Scientist: The target is the phosphomevalonate dehydratase small subunit, with this sequence: MEIKGRSISKGIVEGEALVSHKPISFLGGVNKEGIVVDRESDIYGKSIKDRILVFPTGKGSTVGSYVIYALGRKGILKGIVNRECEPIVATGAILGRIPLVDNIDISKIETGDWVVLDGDKGIVKIYKRD

The starting minibinder is: QNWIMKEVKQLIKFLIKKKKSIIEEGGEDYEENLKLVDDFMRDIYLEFYGIELTEEELDKPVQ

This is the structural model for those sequences.
């Protein structure tokens, strides 16, 4: 399945999807190793490492951009798909060289799906798990 | 983009304060944290302003 969205941050990556149905705050919600540590998160305890992180939108403060930048520099967060991106996540992804596409109906993506994220063209290809 | 530039300006202000905090506190991760902040500031200026900051400019941010 291929969905056209909006290119926020360029680059092409692929990986297994990790889907959150709730907004993510990177400050205090994701540690420097890429583990989700926000106890209220529906993906609490999961690792974002080597995955395409799928979530509706970000929340929190400017410090979230710094966290995202660091995760991108370490190669831990490789790609992001949003329903609607906000400035904190967008800024962090652009500077951290993390491909990002938004305006995607994320209900089409389930954790474990294989995702090809084309941040240059704003395209998300979804391969359902078996 | 105007919707991102307000965040970029806030981020610059945060990084200036963060660098001062890292220098004052020191600690085990001092060099790693300082490098990350300097690299981030350099990347911001190059990406959004088209400016390559020098080492001197990183110690005394211009805006």

Colleague: All structures and outcomes here come from a structure prediction model rather than measurement, so real binding may differ.

Scientist: What happens with Phe14→Leu and Asp39→Trp in the binder?

Colleague: Predicted binding is reduced. On the binder's first helix, Phe14 lies against the target's Val63 and Tyr66, whereas leucine touches Thr62 and Val63 and misses Tyr66. On the second helix, tryptophan makes a backbone hydrogen bond to the target's Tyr69 but gives up Asp39's salt bridge with Arg73. Either loss could matter. The starting design remains the reference.

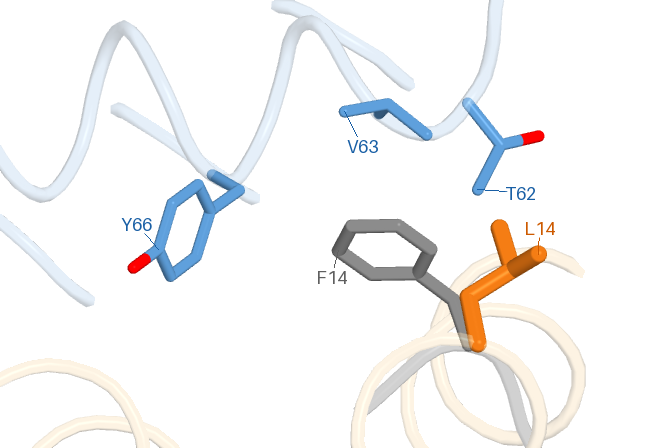
Phe14→Leu beside the target's Thr62, Val63 and Tyr66, with the old side chain gray, the new one orange and target residues blue. Here and below, any dashes link polar atoms that lie close in one sampled model; the text follows the consensus of the predictions, so the two can differ.

Scientist: And Asp39→Tyr with Asp43→Lys?

Colleague: Predicted binding is greatly reduced, and the model cannot place the binder reliably. In the reference, Asp39 pairs with the target's Arg73, and Asp43 hydrogen-bonds to its Tyr69. Removing both acids and adding a positive charge probably suits this arginine-bearing surface poorly.

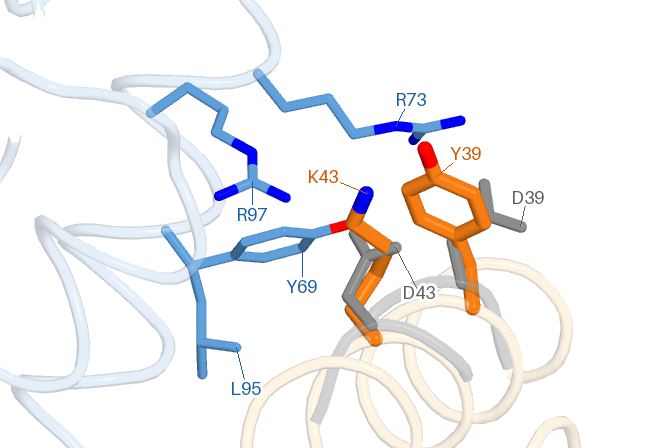
Asp39→Tyr and Asp43→Lys with the target's Tyr69, Arg73, Leu95 and Arg97.

Scientist: What about Leu36→Tyr, on the second helix?

Colleague: That reduces predicted binding. Leucine nestles against the target's Tyr66, Tyr69 and Ala70. Tyrosine keeps those neighbors and adds hydrogen bonds to the backbone of Tyr66 and Ala70. However, the binder's Glu7 loses its hydrogen bond to the target's Ser65, and its Lys18 leaves Tyr66, so the larger ring may disturb the first helix's seating.

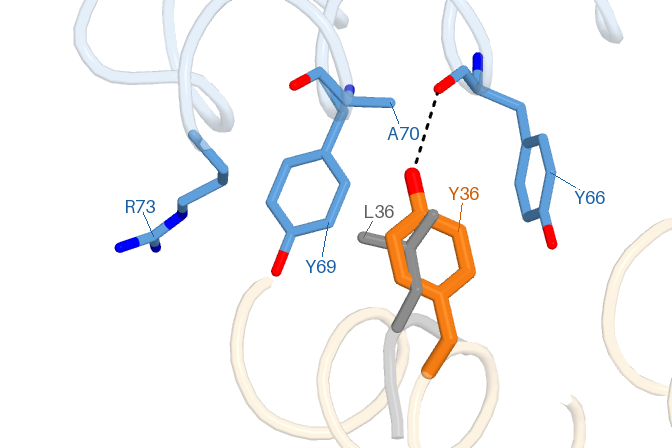
Leu36→Tyr among the target's Tyr66, Tyr69, Ala70 and Arg73.

Scientist: How does Glu47→Asn fare?

Colleague: Predicted binding is essentially unchanged, so the reference stays. Late in the second helix, Glu47 touches the target's Ile94 and Leu95 and forms a salt bridge with Arg97. The shorter, neutral asparagine retains only Leu95, which suggests the salt bridge is dispensable.

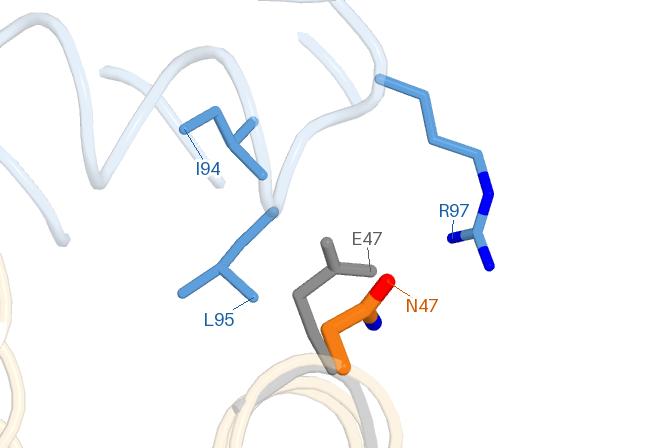
Glu47→Asn near the target's Ile94, Leu95 and Arg97.

Scientist: Suppose we combine Leu36→Thr and Asp43→Arg.

Colleague: The result is a large reduction in predicted binding. Threonine only grazes the target's Tyr66, giving up most of leucine's hydrophobic packing. Arginine abandons the target's Tyr69 and hydrogen-bonds to the backbone of Leu95, bringing its positive charge close to Arg97. Lost packing and repulsion may both contribute.

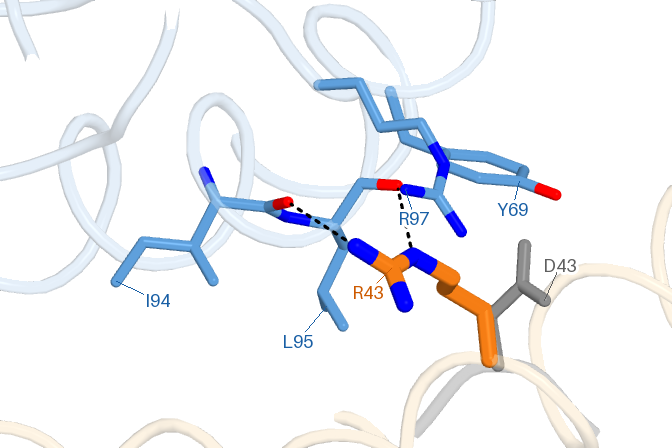
Asp43→Arg with the target's Tyr69, Ile94, Leu95 and Arg97.

Scientist: What do Phe14→Met and Asp43→Phe do together?

Colleague: Predicted binding is sharply reduced, with no dependable binding arrangement. The swaps remove the ring that rests on the target's Val63 and Tyr66, and the carboxylate that bonds to its Tyr69. Their separate effects cannot be told apart here.

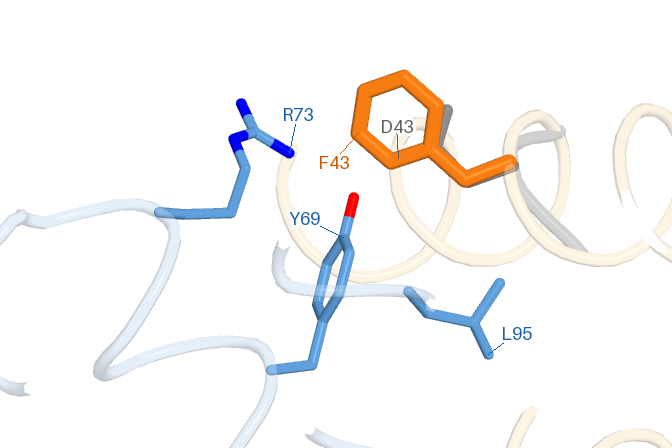
Asp43→Phe, with the variant laid onto the reference pose, near the target's Tyr69, Arg73 and Leu95.

Scientist: And Leu36→Ile alone?

Colleague: Predicted binding is reduced. Isoleucine still meets the target's Tyr66 and Tyr69 but no longer reaches Ala70. It is the same size as leucine but branches closer to the backbone, so shape seems to matter here as well as hydrophobicity.

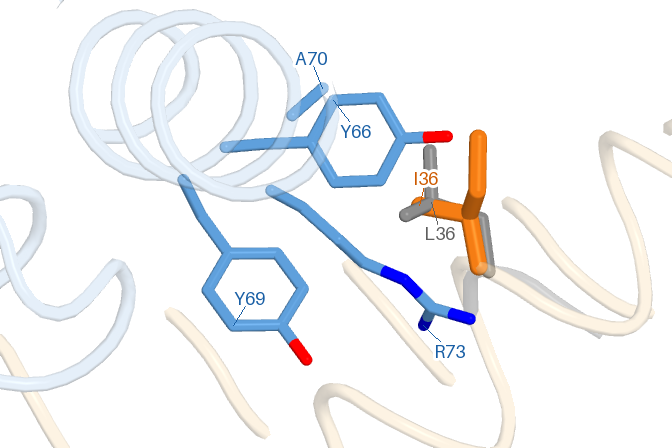
Leu36→Ile beside the target's Tyr66, Tyr69, Ala70 and Arg73.

Scientist: What about Val8→Tyr and Lys18→Tyr, both on the first helix?

Colleague: This variant's predicted binding is greatly reduced. Val8 only brushes the target's Thr91, while tyrosine presses against it and forms a hydrogen bond. Position 18 touches the target's Tyr66 either way. Meanwhile, the binder's Glu7 loses its hydrogen bonds to Thr62 and Ser65, and its Trp3 leaves Ile8. The added bulk may displace the helix, though neither swap can be singled out.

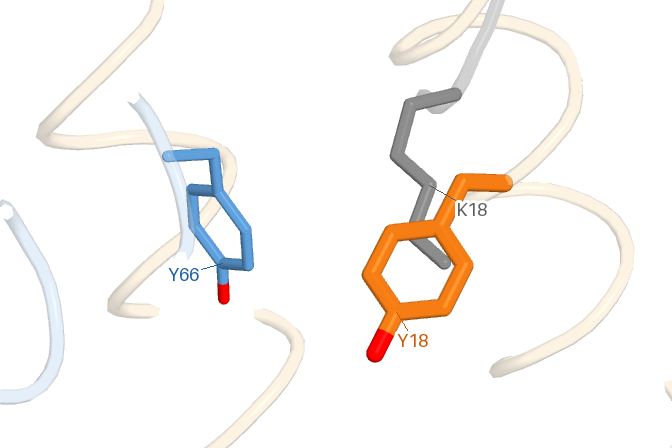
Lys18→Tyr next to the target's Tyr66.

Scientist: How about Leu15→Ile with Asp39→Trp?

Colleague: The pair reduces predicted binding. Isoleucine keeps leucine's contact with the target's Tyr66. Tryptophan again trades the Arg73 salt bridge for a backbone hydrogen bond to Tyr69, and the binder's Glu7 lets go of Ser65. Both variants with Trp39 suggest the acid is useful, but each carries another swap.

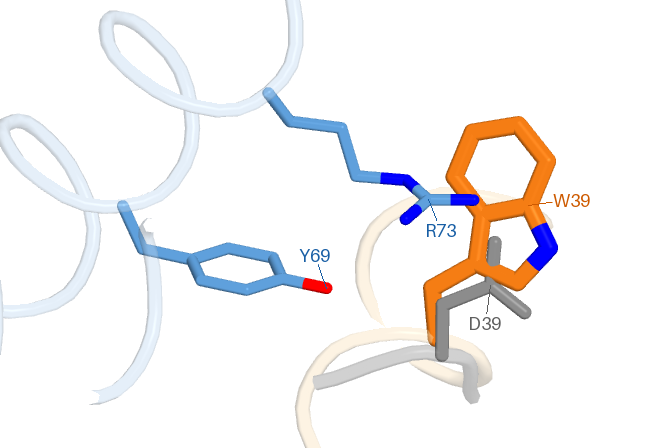
Asp39→Trp beside the target's Tyr69 and Arg73.

Scientist: What does Phe40→Tyr do?

Colleague: Predicted binding is reduced. Phe40, midway along the second helix, sits among the target's Ser65, Tyr66, Tyr69 and Leu95. The added hydroxyl hydrogen-bonds to the side chain and backbone of Ser65, while the binder's Glu7 and Leu11 both lose their hold on that serine. The new bonds appear to come at the expense of existing interactions.

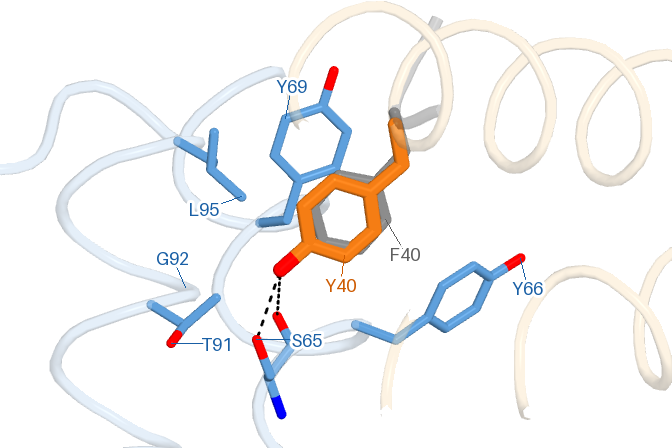
Phe40→Tyr among the target's Ser65, Tyr66, Tyr69, Thr91, Gly92 and Leu95.

Scientist: And Ile4→Leu with Glu47→Lys?

Colleague: Predicted binding is improved, and this variant becomes the reference. Early in the first helix, position 4 shifts its contact from the target's Ala90 to Pro87. Lysine loses the Arg97 salt bridge but still lies along Ile94 and Leu95, as its long hydrocarbon stem allows. The contacts do not clearly explain the gain, and neither swap can take sole credit.

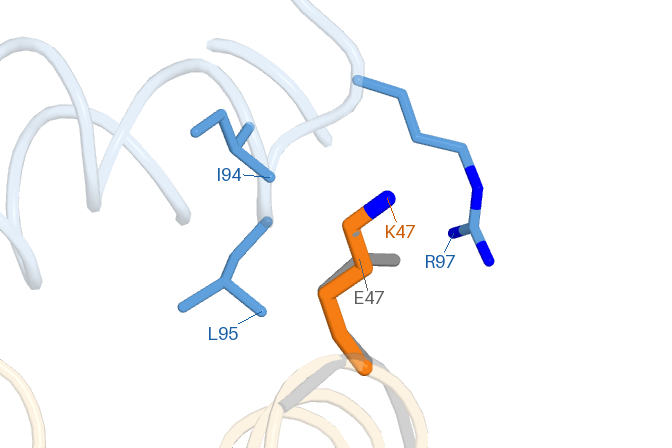
Glu47→Lys near the target's Ile94, Leu95 and Arg97.

Scientist: On that reference, what about Phe40→Leu?

Colleague: It improves predicted binding and is carried forward into the new reference. Leucine keeps the target's Tyr66, Tyr69 and Leu95 but stops short of Ser65, while the binder's Lys47 slips off Leu95. A smaller hydrophobic side chain may fit better, leaving room around the serine for the binder's Glu7 and Leu11. That would also fit tyrosine's result.

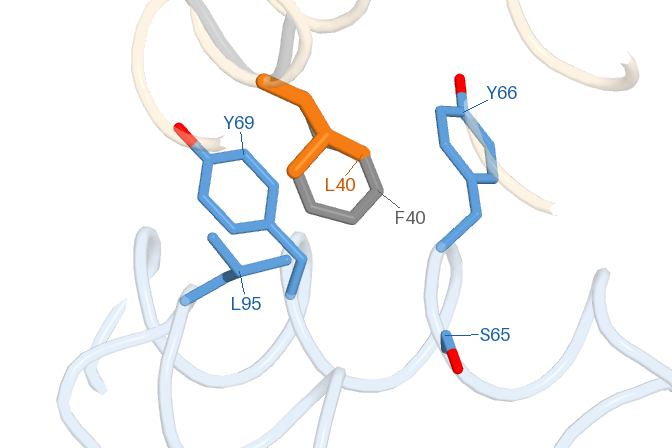
Phe40→Leu among the target's Ser65, Tyr66, Tyr69 and Leu95.

Scientist: What happens with Leu40→Asp and Ile44→Leu?

Colleague: Predicted binding is heavily reduced, and the binder's placement becomes uncertain. In the reference, both positions touch the target's Leu95, and Leu40 also meets Tyr66 and Tyr69. Burying a charge there is a plausible cause, though the swap at 44 may contribute.

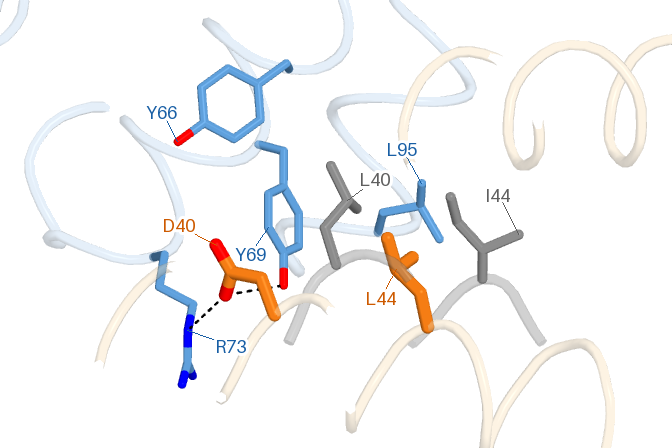
Leu40→Asp and Ile44→Leu with the target's Tyr66, Tyr69, Arg73 and Leu95.

Scientist: And Gln10→Glu, on the first helix?

Colleague: Predicted binding is about the same, and the swap is not kept. In the reference, glutamine touches the target's Thr62 and hydrogen-bonds to it. The similarly shaped glutamate keeps the contact without the bond, so that bond seems to add little.

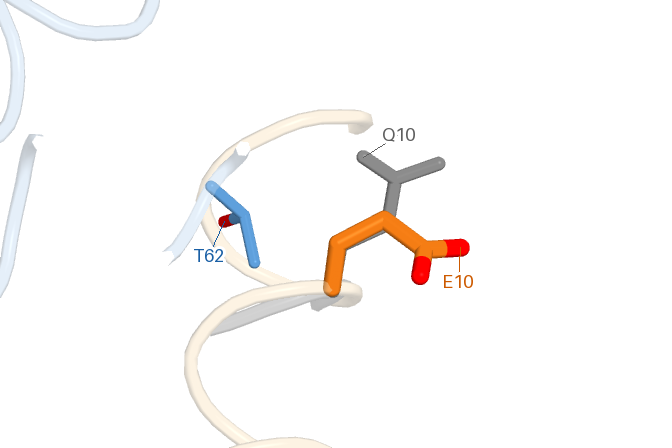
Gln10→Glu beside the target's Thr62.

Scientist: What if Gln10→Glu comes with Glu55→Gln?

Colleague: Again, predicted binding is effectively unchanged, and the reference stands. Glu10 rests on the target's Thr62 without a hydrogen bond. Position 55, on the binder's third helix, makes no consistent target contact with either side chain, which may explain why its charge matters little.

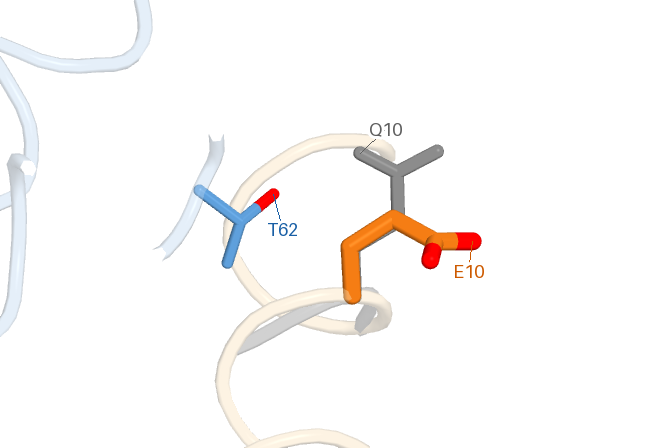
Gln10→Glu, from the paired variant, next to the target's Thr62.

Scientist: How does Asp43→Trp fare alone?

Colleague: Predicted binding is greatly reduced, and no reliable complex emerges. A bulky indole replaces the small acid that hydrogen-bonds to the target's Tyr69. This variant isolates position 43, and agrees with the paired swaps to lysine, arginine and phenylalanine. All are larger and lack the carboxylate, so size, charge or hydrogen bonding could be responsible.

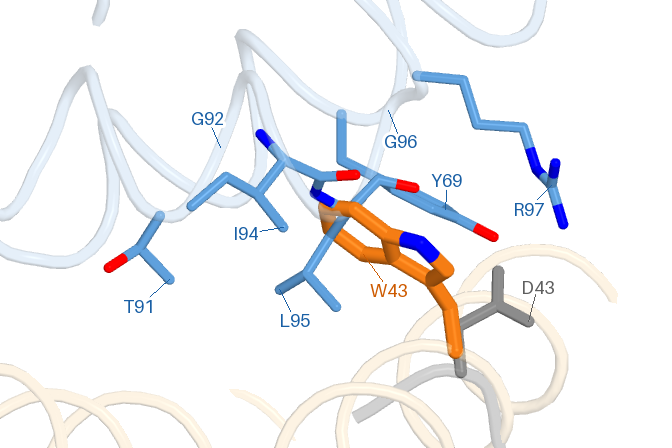
Asp43→Trp, with the variant laid onto the reference pose, near the target's Tyr69, Ile94, Leu95 and Arg97.

Scientist: What about Leu4→Met with Phe48→Met?

Colleague: Together they reduce predicted binding. Position 4 moves from the target's Pro87 to Ala90 and Ile94, while position 48, on the second helix, still touches Leu95. Flexible methionines may pack less snugly, but the contacts do not settle the cause.

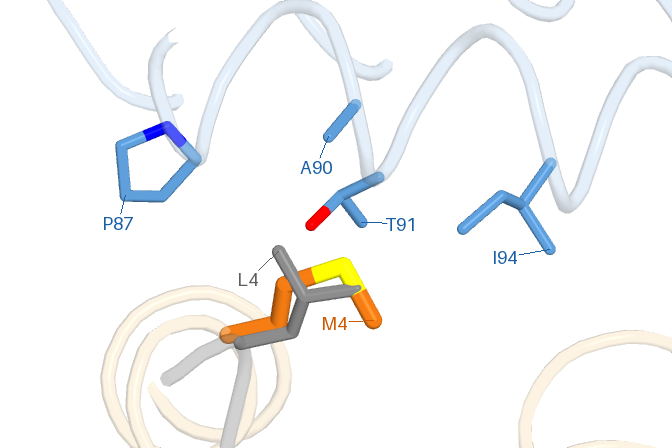
Leu4→Met among the target's Pro87, Ala90, Thr91 and Ile94.

Scientist: Which design comes out best overall?

Colleague: The one carrying Ile4→Leu, Phe40→Leu and Glu47→Lys. Its predicted binding is greatly improved over the start, and its interface is modelled with confidence. Its sequence is: QNWLMKEVKQLIKFLIKKKKSIIEEGGEDYEENLKLVDDLMRDIYLKFYGIELTEEELDKPVQ

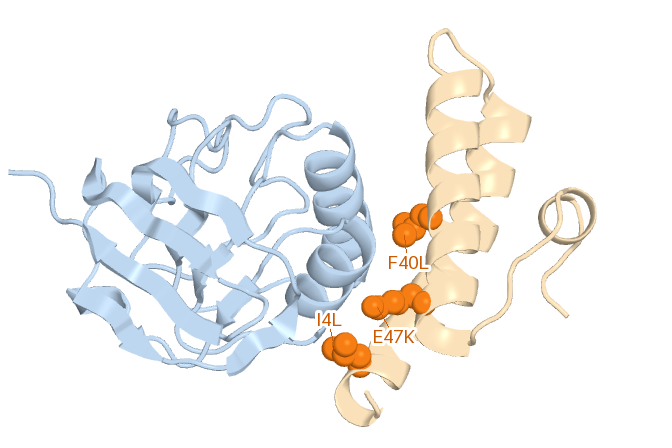
The whole final complex, with the target pale blue, the binder pale orange and the side chains that differ from the start as orange spheres.

Scientist: So what does this target want from a binder?

Colleague: The predictions favor two helices laying hydrophobic side chains around the target's Tyr66, Tyr69 and Leu95. Leucine is preferred at binder positions 36 and 40, supported by Leu11, Phe14, Leu15, Ile44 and Phe48. The binder's Trp3 and Leu4 cover the area around the target's Pro87.

They also favor keeping particular acids on the binder: Asp43 facing Tyr69, Glu7 bonding to Thr62 and Ser65 and, less certainly, Asp39 paired with Arg73. Glu7 is never swapped, so its value is inferred from variants that disturb it. Binder positions 10, 47 and 55 tolerate the polar alternatives tried.

The predictions argue against large side chains at binder position 43, tyrosine or beta-branched residues at 36, and tyrosine or probably a charge at 40. Above all, they discourage adding a hydrogen bond through extra bulk when it displaces interactions the binder already has.